Engineer: The target is an ASCH domain-containing protein from Burkholderiales.

Target sequence: MHVQVIGFIPPHVGLEGEFNTVRLGGKMAKVLTPGQEVFLMDEKEKAVFGRAAVISVEMGKLEELCEVHAHKNHTELANDPAGAPQRLMTFIQKIFGPHIAPPHKRTCVVYLRRIE

Starting binder sequence: SNYLRKRLIKDNKKAIKEVAAALKEFAGVLKEKGATKEDRGFLALARDVHKMLKANFAKARKMKDGIAELEWTLDKLKKFKAAIKYMIMLKRQ

A model of the two together, with the target as the first chain:
Amino acid sequence: MHVQVIGFIPPHVGLEGEFNTVRLGGKMAKVLTPGQEVFLMDEKEKAVFGRAAVISVEMGKLEELCEVHAHKNHTELANDPAGAPQRLMTFIQKIFGPHIAPPHKRTCVVYLRRIE
Amino acid sequence: SNYLRKRLIKDNKKAIKEVAAALKEFAGVLKEKGATKEDRGFLALARDVHKMLKANFAKARKMKDGIAELEWTLDKLKKFKAAIKYMIMLKRQ
């Protein structure tokens, strides 16, 4: 399917310019291609609020991806980069729990550039 | 459970109708406001995606344990409707 929609839980922080989002599992790497345009959706309201271009998709282990990429995650852009890996890892595990989001979980980091 | 499956089937049917209505609304707005090449391209793609999702739903209904497949099609239909509504909103500006 060539129409892709990426959901974000409010509040919509750091979703302007360039940022990344962390997505558990490998599905984003299978469906997204660099240069592809995607719709950005508010998960609470189920309403699209913008579009972005995919810059890159990287697969890896959750913990390792957080070490490398957390400081550019949309939830961390306004924060001190020091400690970003631990804060992001904690946030993800709080949402999903340690069974679904263990440190070795196969995960994707999607880099996006906001178009509108 | 049988209740969950029946609920998902009902919700998918509703979502399929809602996407169809959104596509009709988009086509109508394009006739009224004029269609760019990008608009016509999106409308054509959106009709194909709607057709594909209907086919996926039909397959999921026939599966012995199709809960995950029914959840998948429902999620995609809802997201797809949201994308169409956004394009309608942009055109009406």
């Amino acid at each position: 399917m060539h129409v892709q929609v990426i959901g974000f839980i409010p509040p919509h922080v750091g979703l302007e310019g360039e940022f990344n989002t962390v997505r558990l599992g490998g599905k984003m790497a299978k469906v997204l291609t660099p240069g592809q345009e995607v719709f950005l959706m508010d998960e609470k309201e189920k309403a699209v609020f913008g579009r972005a271009a995919v810059i890159s998709v990287e697969m890896g282990k959750l913990e390792e991806l957080c070490e490398v990429h957390a400081h550019k995650n949309h939830t961390e852009l306004a924060n001190d980069p020091a400690g970003a890996p631990q804060r992001l890892m904690t946030f993800i595990q709080k949402i999903f729990g340690p069974h679904i989001a263990p440190p070795h979980k196969r995960t994707c980091v999607v880099y996006l550039r906001r178009i509108e | 459970s049988n209740y969950l499956r029946k609920r998902l089937i009902k919700d998918n049917k509703k979502a399929i109708k809602e996407v169809a209505a959104a596509l009709k609304e988009f086509a109508g707005v394009l006739k009224e406001k004029g269609a760019t090449k990008e608009d016509r391209g999106f409308l054509a793609l959106a009709r194909d995606v709607h057709k594909m999702l209907k086919a996926n739903f039909a397959k999921a209904r026939k599966m012995k344990d199709g809960i995950a497949e029914l959840e998948w099609t429902l999620d995609k239909l809802k997201k797809f409707k949201a994308a169409i509504k956004y394009m309608i909103m942009l055109k009406r500006q």

Analyst: All structures and binding outcomes here are computer predictions, not measurements.

Engineer: The first mutant is A82->K + L90->Y, on the binder's third helix. A82 grazes target M41, K46, A47 and V48, while L90 just reaches target E116. Is this a better binder than the start?

Analyst: No, it's predicted to be far poorer, with no reliable placement on the target. Lysine may be too large for the space at 82, but the two swaps can't be separated. The start remains the running best.

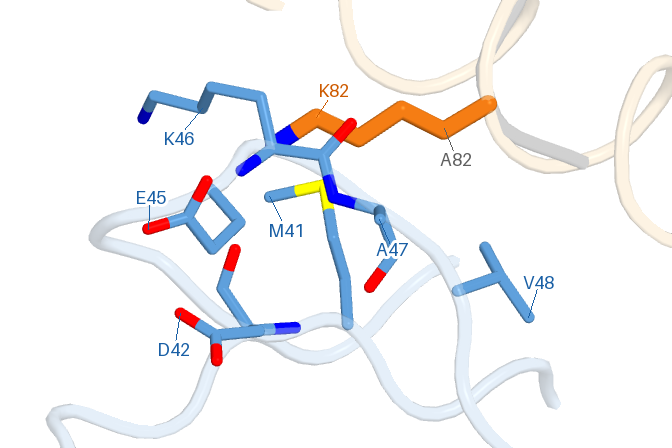
Binder A82->K laid onto the earlier pose, with the old side chain gray, the new one orange, and target M41, D42, E45, K46, A47 and V48 blue. These views use one predicted model apiece and draw its polar contacts as dashes; a bond that most other predictions lack is treated as absent in the text.

Engineer: Say whether L90->K alone, beside target E116, raises binding.

Analyst: It does in the prediction, and this becomes the running best. K90 still only grazes E116, but binder Y86 now packs against that glutamate. A positive charge plausibly suits this acidic neighbor.

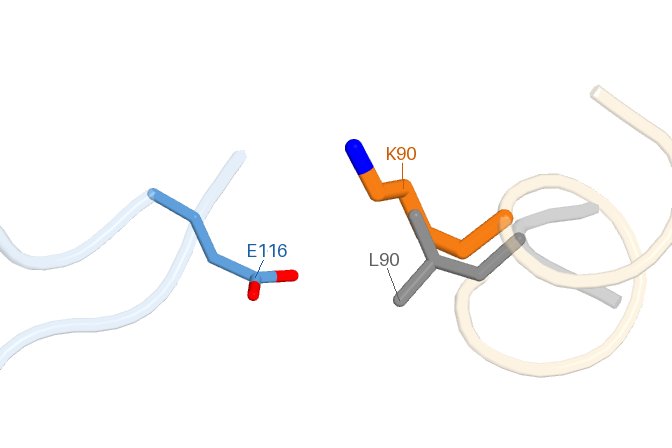
Binder L90->K beside target E116.

Engineer: Suppose K78->I is added on the third helix, where the lysine has no lasting target contact. What happens to binding?

Analyst: It's expected to improve greatly, so the swap is kept. I78 packs against target K46, and binder A82 settles against target M41. Isoleucine probably offers a nonpolar surface to the hydrocarbon stem of K46 while removing a nearby like charge.

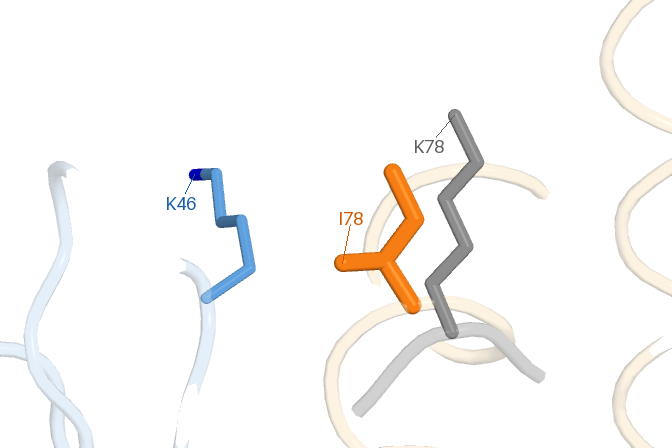
Binder K78->I with target K46.

Engineer: Binder A21, on the first helix, makes no regular contact with the target. Is A21->E better, worse or the same as the running best?

Analyst: About the same, as modelled. The glutamate also stays off the target, which likely explains the indifference. A21 stays.

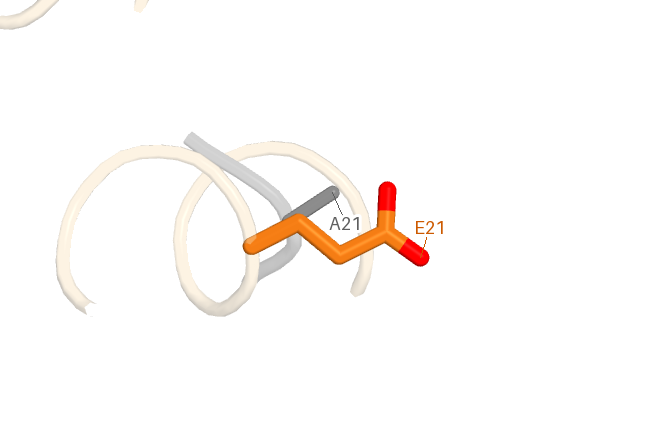
Binder A21->E, with no target residue close enough to draw.

Engineer: Binder A82 now rests against target M41. Does A82->Y make a better binder than the running best?

Analyst: No, a much poorer one is predicted. Tyrosine packs against target M41 and K46, but binder I78 loses its own contact with K46. A bulky residue here seems to crowd out its neighbor, which also fits the earlier mutant with lysine at 82.

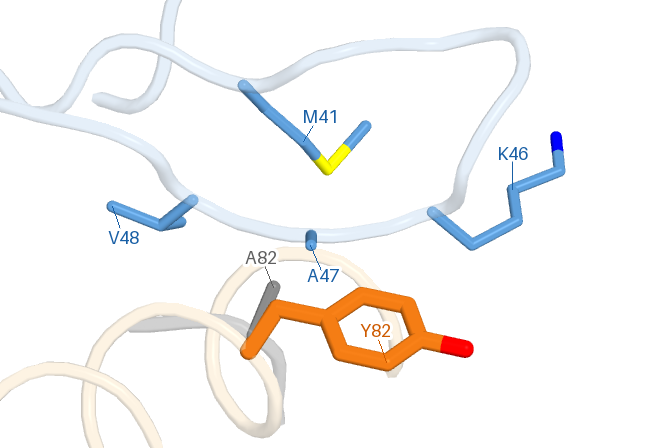
Binder A82->Y among target M41, K46, A47 and V48.

Engineer: Binder Y86, on the third helix, lies against target F39, V48, G50, R51 and E116, and hydrogen-bonds to E116. Say whether Y86->K raises binding.

Analyst: It doesn't; predicted binding drops sharply, and no trustworthy pose emerges. A flexible lysine presumably can't replace a broad ring that covers the target's strands and presents a hydroxyl at its edge.

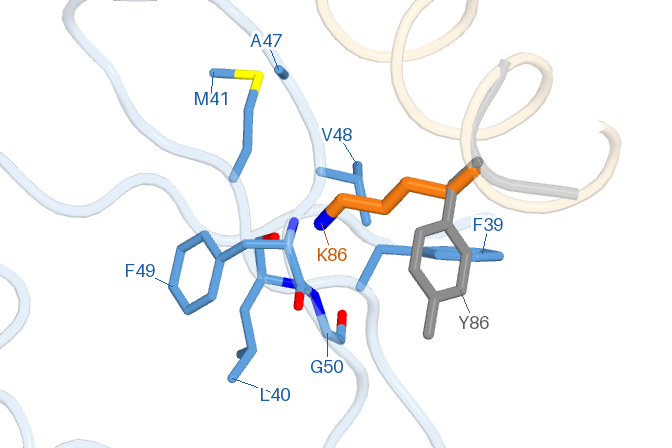
Binder Y86->K laid onto the earlier pose, with target F39, L40, M41, A47, V48, F49 and G50.

Engineer: Suppose F42->M + F80->E goes into the binder. F42, on the second helix, contacts target F39, and F80, on the third, contacts target V3. What happens?

Analyst: Probably little change in computed binding, so neither swap is kept. M42 still packs against F39, suggesting that another sizable nonpolar side chain can serve. E80 only brushes V3, so close packing there may be dispensable, though the swaps could offset each other.

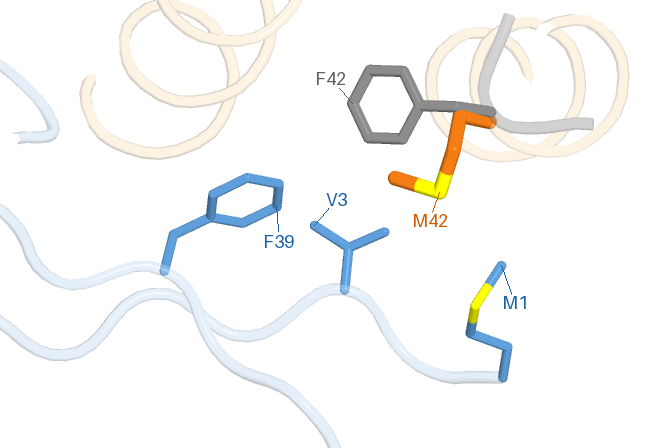
Binder F42->M with target M1, V3 and F39.

Engineer: Take D48->A + F80->L. Binder D48, on the second helix, has no stable target contact, and F80 sits against target V3. Better, worse or the same?

Analyst: Better, by prediction, and both swaps join the running best. L80 keeps the V3 contact and A48 makes none, so the contacts don't explain the gain. Alanine favors helices more than aspartate does, and leucine may fit more easily, but neither can take sole credit.

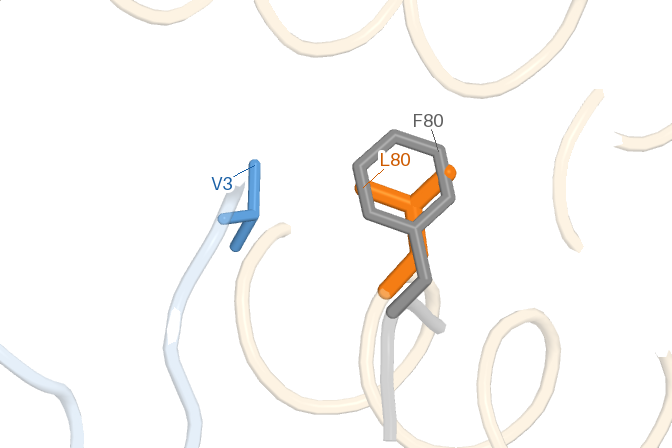
Binder F80->L beside target V3.

Engineer: Binder K79, on the third helix, lies across target V5 and M41. Is the K79->M version a better binder than the running best?

Analyst: No, they're predicted to be on par. Methionine touches the same two residues, which suggests that lysine contributes through its hydrocarbon stem more than its charge. K79 stays.

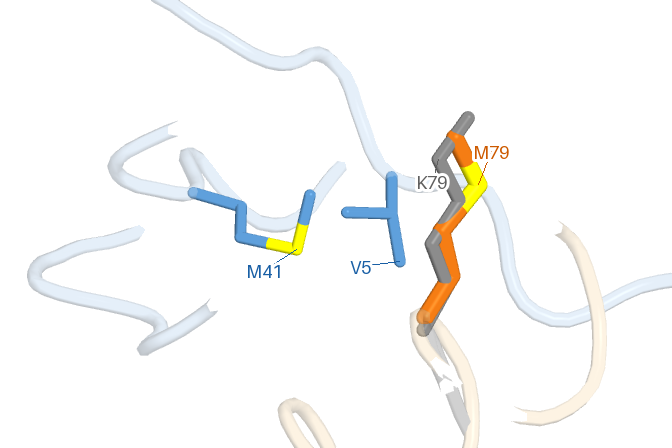
Binder K79->M with target V5 and M41.

Engineer: In the running best, F42 packs against target V3 and F39, and L80 against V3. Say whether F42->R + L80->F raises binding.

Analyst: It doesn't; modelled binding falls a long way. F80 still meets V3, but R42 puts a positive charge near target R51. Binder E38 also loses its salt bridge to R51 and its proximity to target E37. Arginine is the likelier cause, trading nonpolar packing for repulsion, since earlier designs accommodate F80. The pair doesn't isolate it, though.

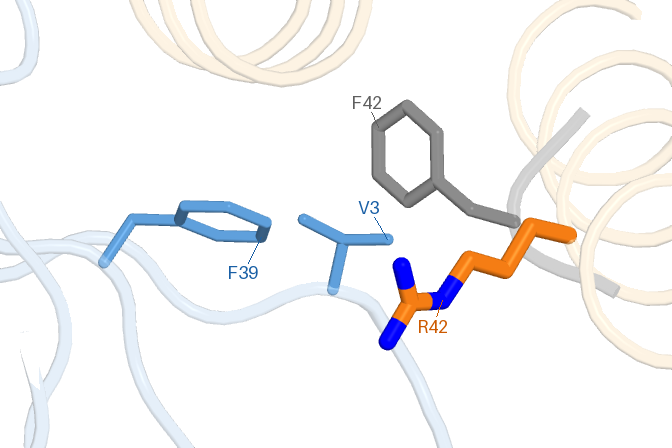
Binder F42->R with target V3 and F39.

Engineer: Suppose M87->Q is introduced on the binder's third helix, where methionine leans on target F39. What happens to binding?

Analyst: It's expected to weaken greatly. Q87 still contacts F39, but a polar amide is probably a poor substitute for methionine against an aromatic ring. Binder E38 again parts from target R51 and E37, although that needn't be the cause.

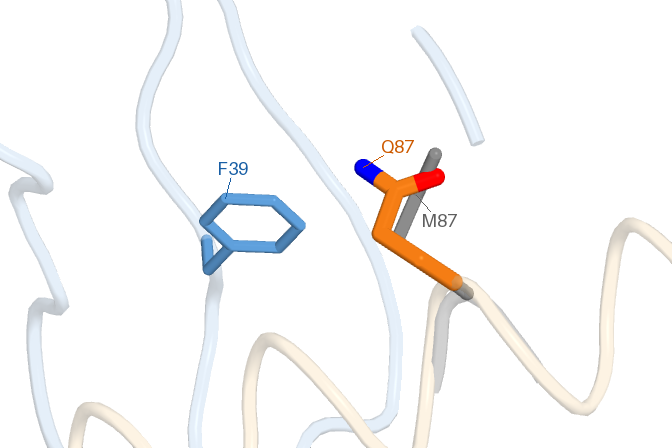
Binder M87->Q beside target F39.

Engineer: Next is L80->F + Y86->Q. L80 touches target V3, while Y86 covers target F39, V48, F49, G50, R51 and E116 and hydrogen-bonds to E116. Is this better, worse or the same as the running best?

Analyst: Far worse in the prediction, with no dependable pose to read contacts from. Both swaps may contribute, but the resemblance to Y86->K points to the loss of the tyrosine.

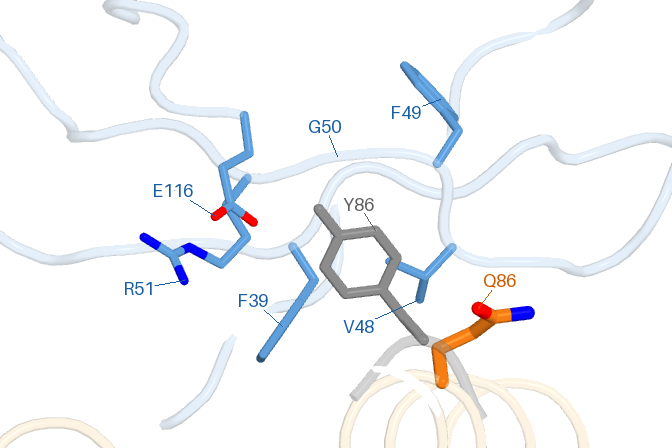
Binder Y86->Q with target F39, V48, F49, G50, R51 and E116.

Engineer: Binder R40, on the second helix, has no persistent target contact, and W72, on the third, skims target K27. Does R40->K + W72->E beat the running best?

Analyst: No, their computed binding is on par, and neither swap is kept. K40 stays clear of the target, and E72 only skims K27. These positions seem too peripheral for even an opposite charge to help.

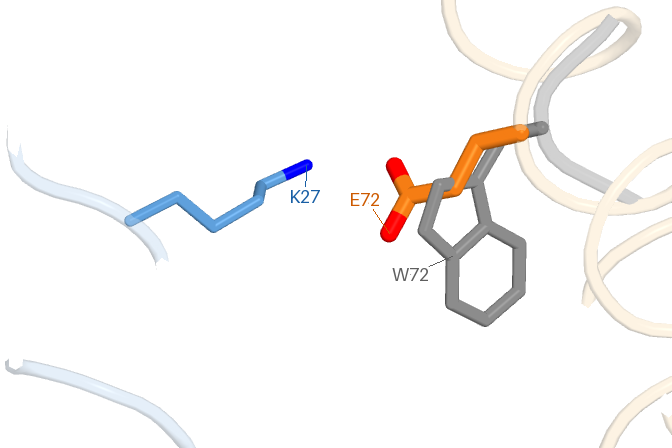
Binder W72->E near target K27.

Engineer: Binder L45, on the second helix, packs against target M1 and V3. Say whether L45->T raises binding.

Analyst: It doesn't; predicted binding is flat. Threonine keeps M1 and exchanges V3 for target H2. The target's N-terminal loop may be adaptable enough to accept a smaller, more polar partner. L45 stays.

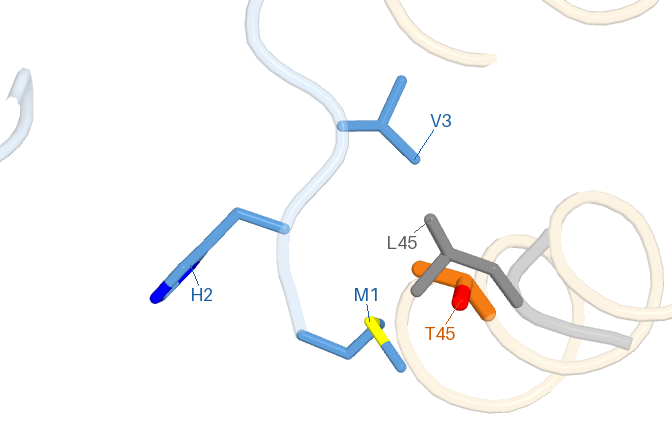
Binder L45->T with target M1, H2 and V3.

Engineer: Suppose the binder takes I78->N + K90->N. I78 rests on target K46, and K90 lightly touches target E116. What happens?

Analyst: Binding is predicted to weaken severely. N90 gains a hydrogen bond to E116, but N78 has no lasting target contact. Given the large gain from K78->I alone, losing isoleucine probably matters most, though removing the charge at 90 may add to it. An exposed hydrogen bond often earns little because water competes for it.

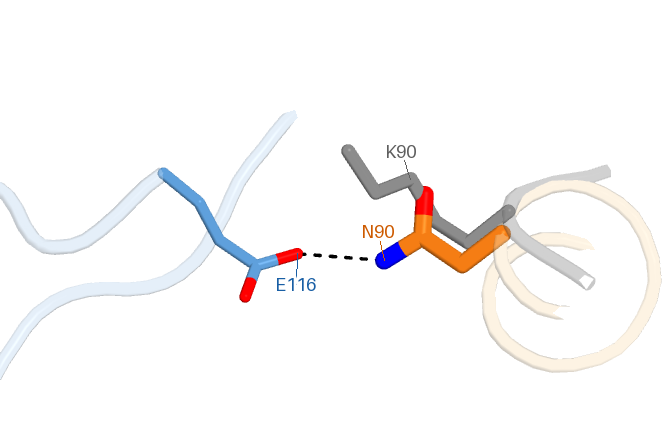
Binder K90->N beside target E116.

Engineer: Binder A48 has no consistent contact with the target. Is A48->L better, worse or the same as the running best?

Analyst: Much the same, as computed. Leucine finds no steady partner either, so its extra bulk apparently adds nothing. A48 stays.

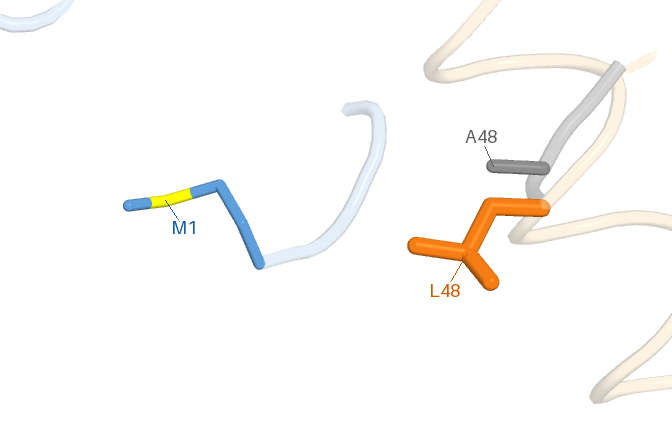
Binder A48->L with target M1.

Engineer: Consider E38->Q + V49->Y, both on the binder's second helix. E38 forms a salt bridge with target R51 but sits near the like charge of target E37. V49 brushes target M1 and V3. Is this a better binder?

Analyst: No, it's modelled as level with the running best, which stands. Q38 makes no stable contact, while Y49 packs against target H2 and V3. Losing an attraction and a repulsion together may balance out, or the new packing may mask a cost.

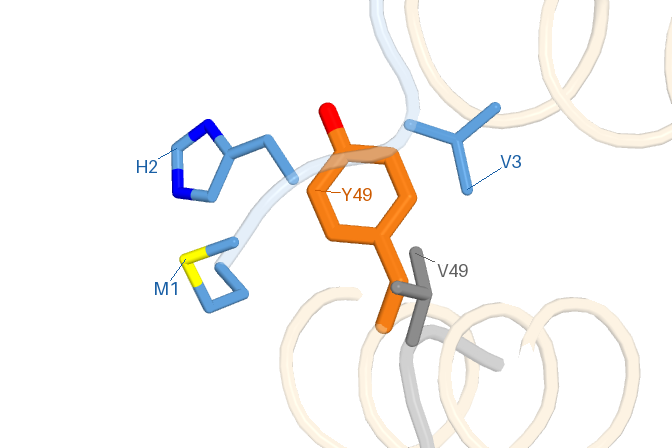
Binder V49->Y with target M1, H2 and V3.

Engineer: Say whether E38->D alone, shortening the side chain next to target R51 and E37, raises binding.

Analyst: It doesn't; expected binding hardly moves, so E38 stays. Aspartate loses both the salt bridge and the close approach to E37. As with glutamine, this suggests the position gives little net benefit. The broken bridge is therefore unlikely to explain the large drops in the mutants carrying R42 or Q87.

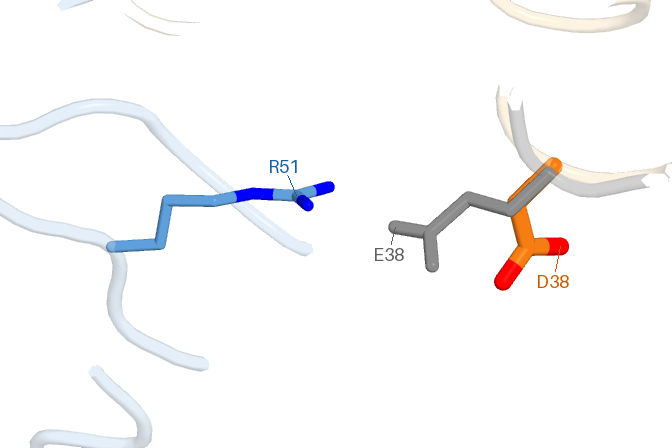
Binder E38->D near target R51.

Engineer: Which design ranks best overall?

Analyst: The one carrying D48->A + K78->I + F80->L + L90->K. It's predicted to bind far better than the start, with a confidently modelled interface.

Final sequence: SNYLRKRLIKDNKKAIKEVAAALKEFAGVLKEKGATKEDRGFLALARAVHKMLKANFAKARKMKDGIAELEWTLDKLIKLKAAIKYMIMKKRQ

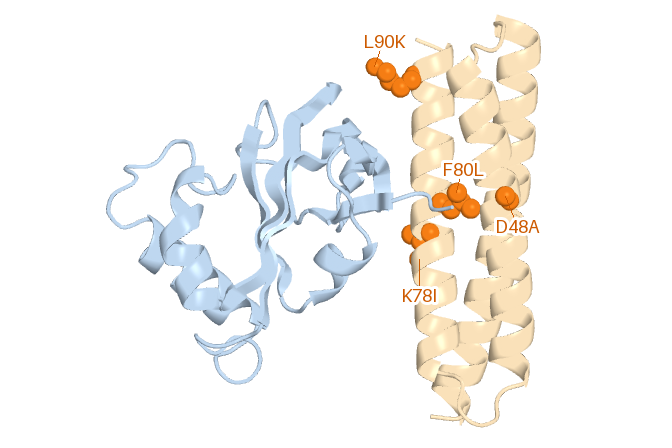
The whole final complex, with the target pale blue, the binder pale orange and side chains that differ from the start as orange spheres.

Engineer: What does this target want from a binder?

Analyst: The predictions favor mostly nonpolar packing against its strands, led by the binder's third helix. They favor tyrosine at binder 86, spanning target F39 and V48 through R51 and hydrogen-bonding to E116. Target F39 is also met by binder F42, A83 and M87, with methionine apparently acceptable at 42. Isoleucine at binder 78, against target K46, gives the largest gain from a single swap, and 82 is best kept small.

Around that core, binder 79 can be lysine or methionine, laying a long chain over target V5 and M41. Lysine is favored at binder 90, near target E116. Binder L80, against target V3, and A48 are supported only as a pair. Binder positions 21, 38, 40, 45, 49 and 72 tolerate the swaps tried, some only in combination.

The predictions argue against bulk at binder 82, replacing the tyrosine at 86, polar residues at 78 or 87, and a positive charge at 42 near target R51. They favor preserving the nonpolar core over securing a salt bridge or an extra hydrogen bond at its edge.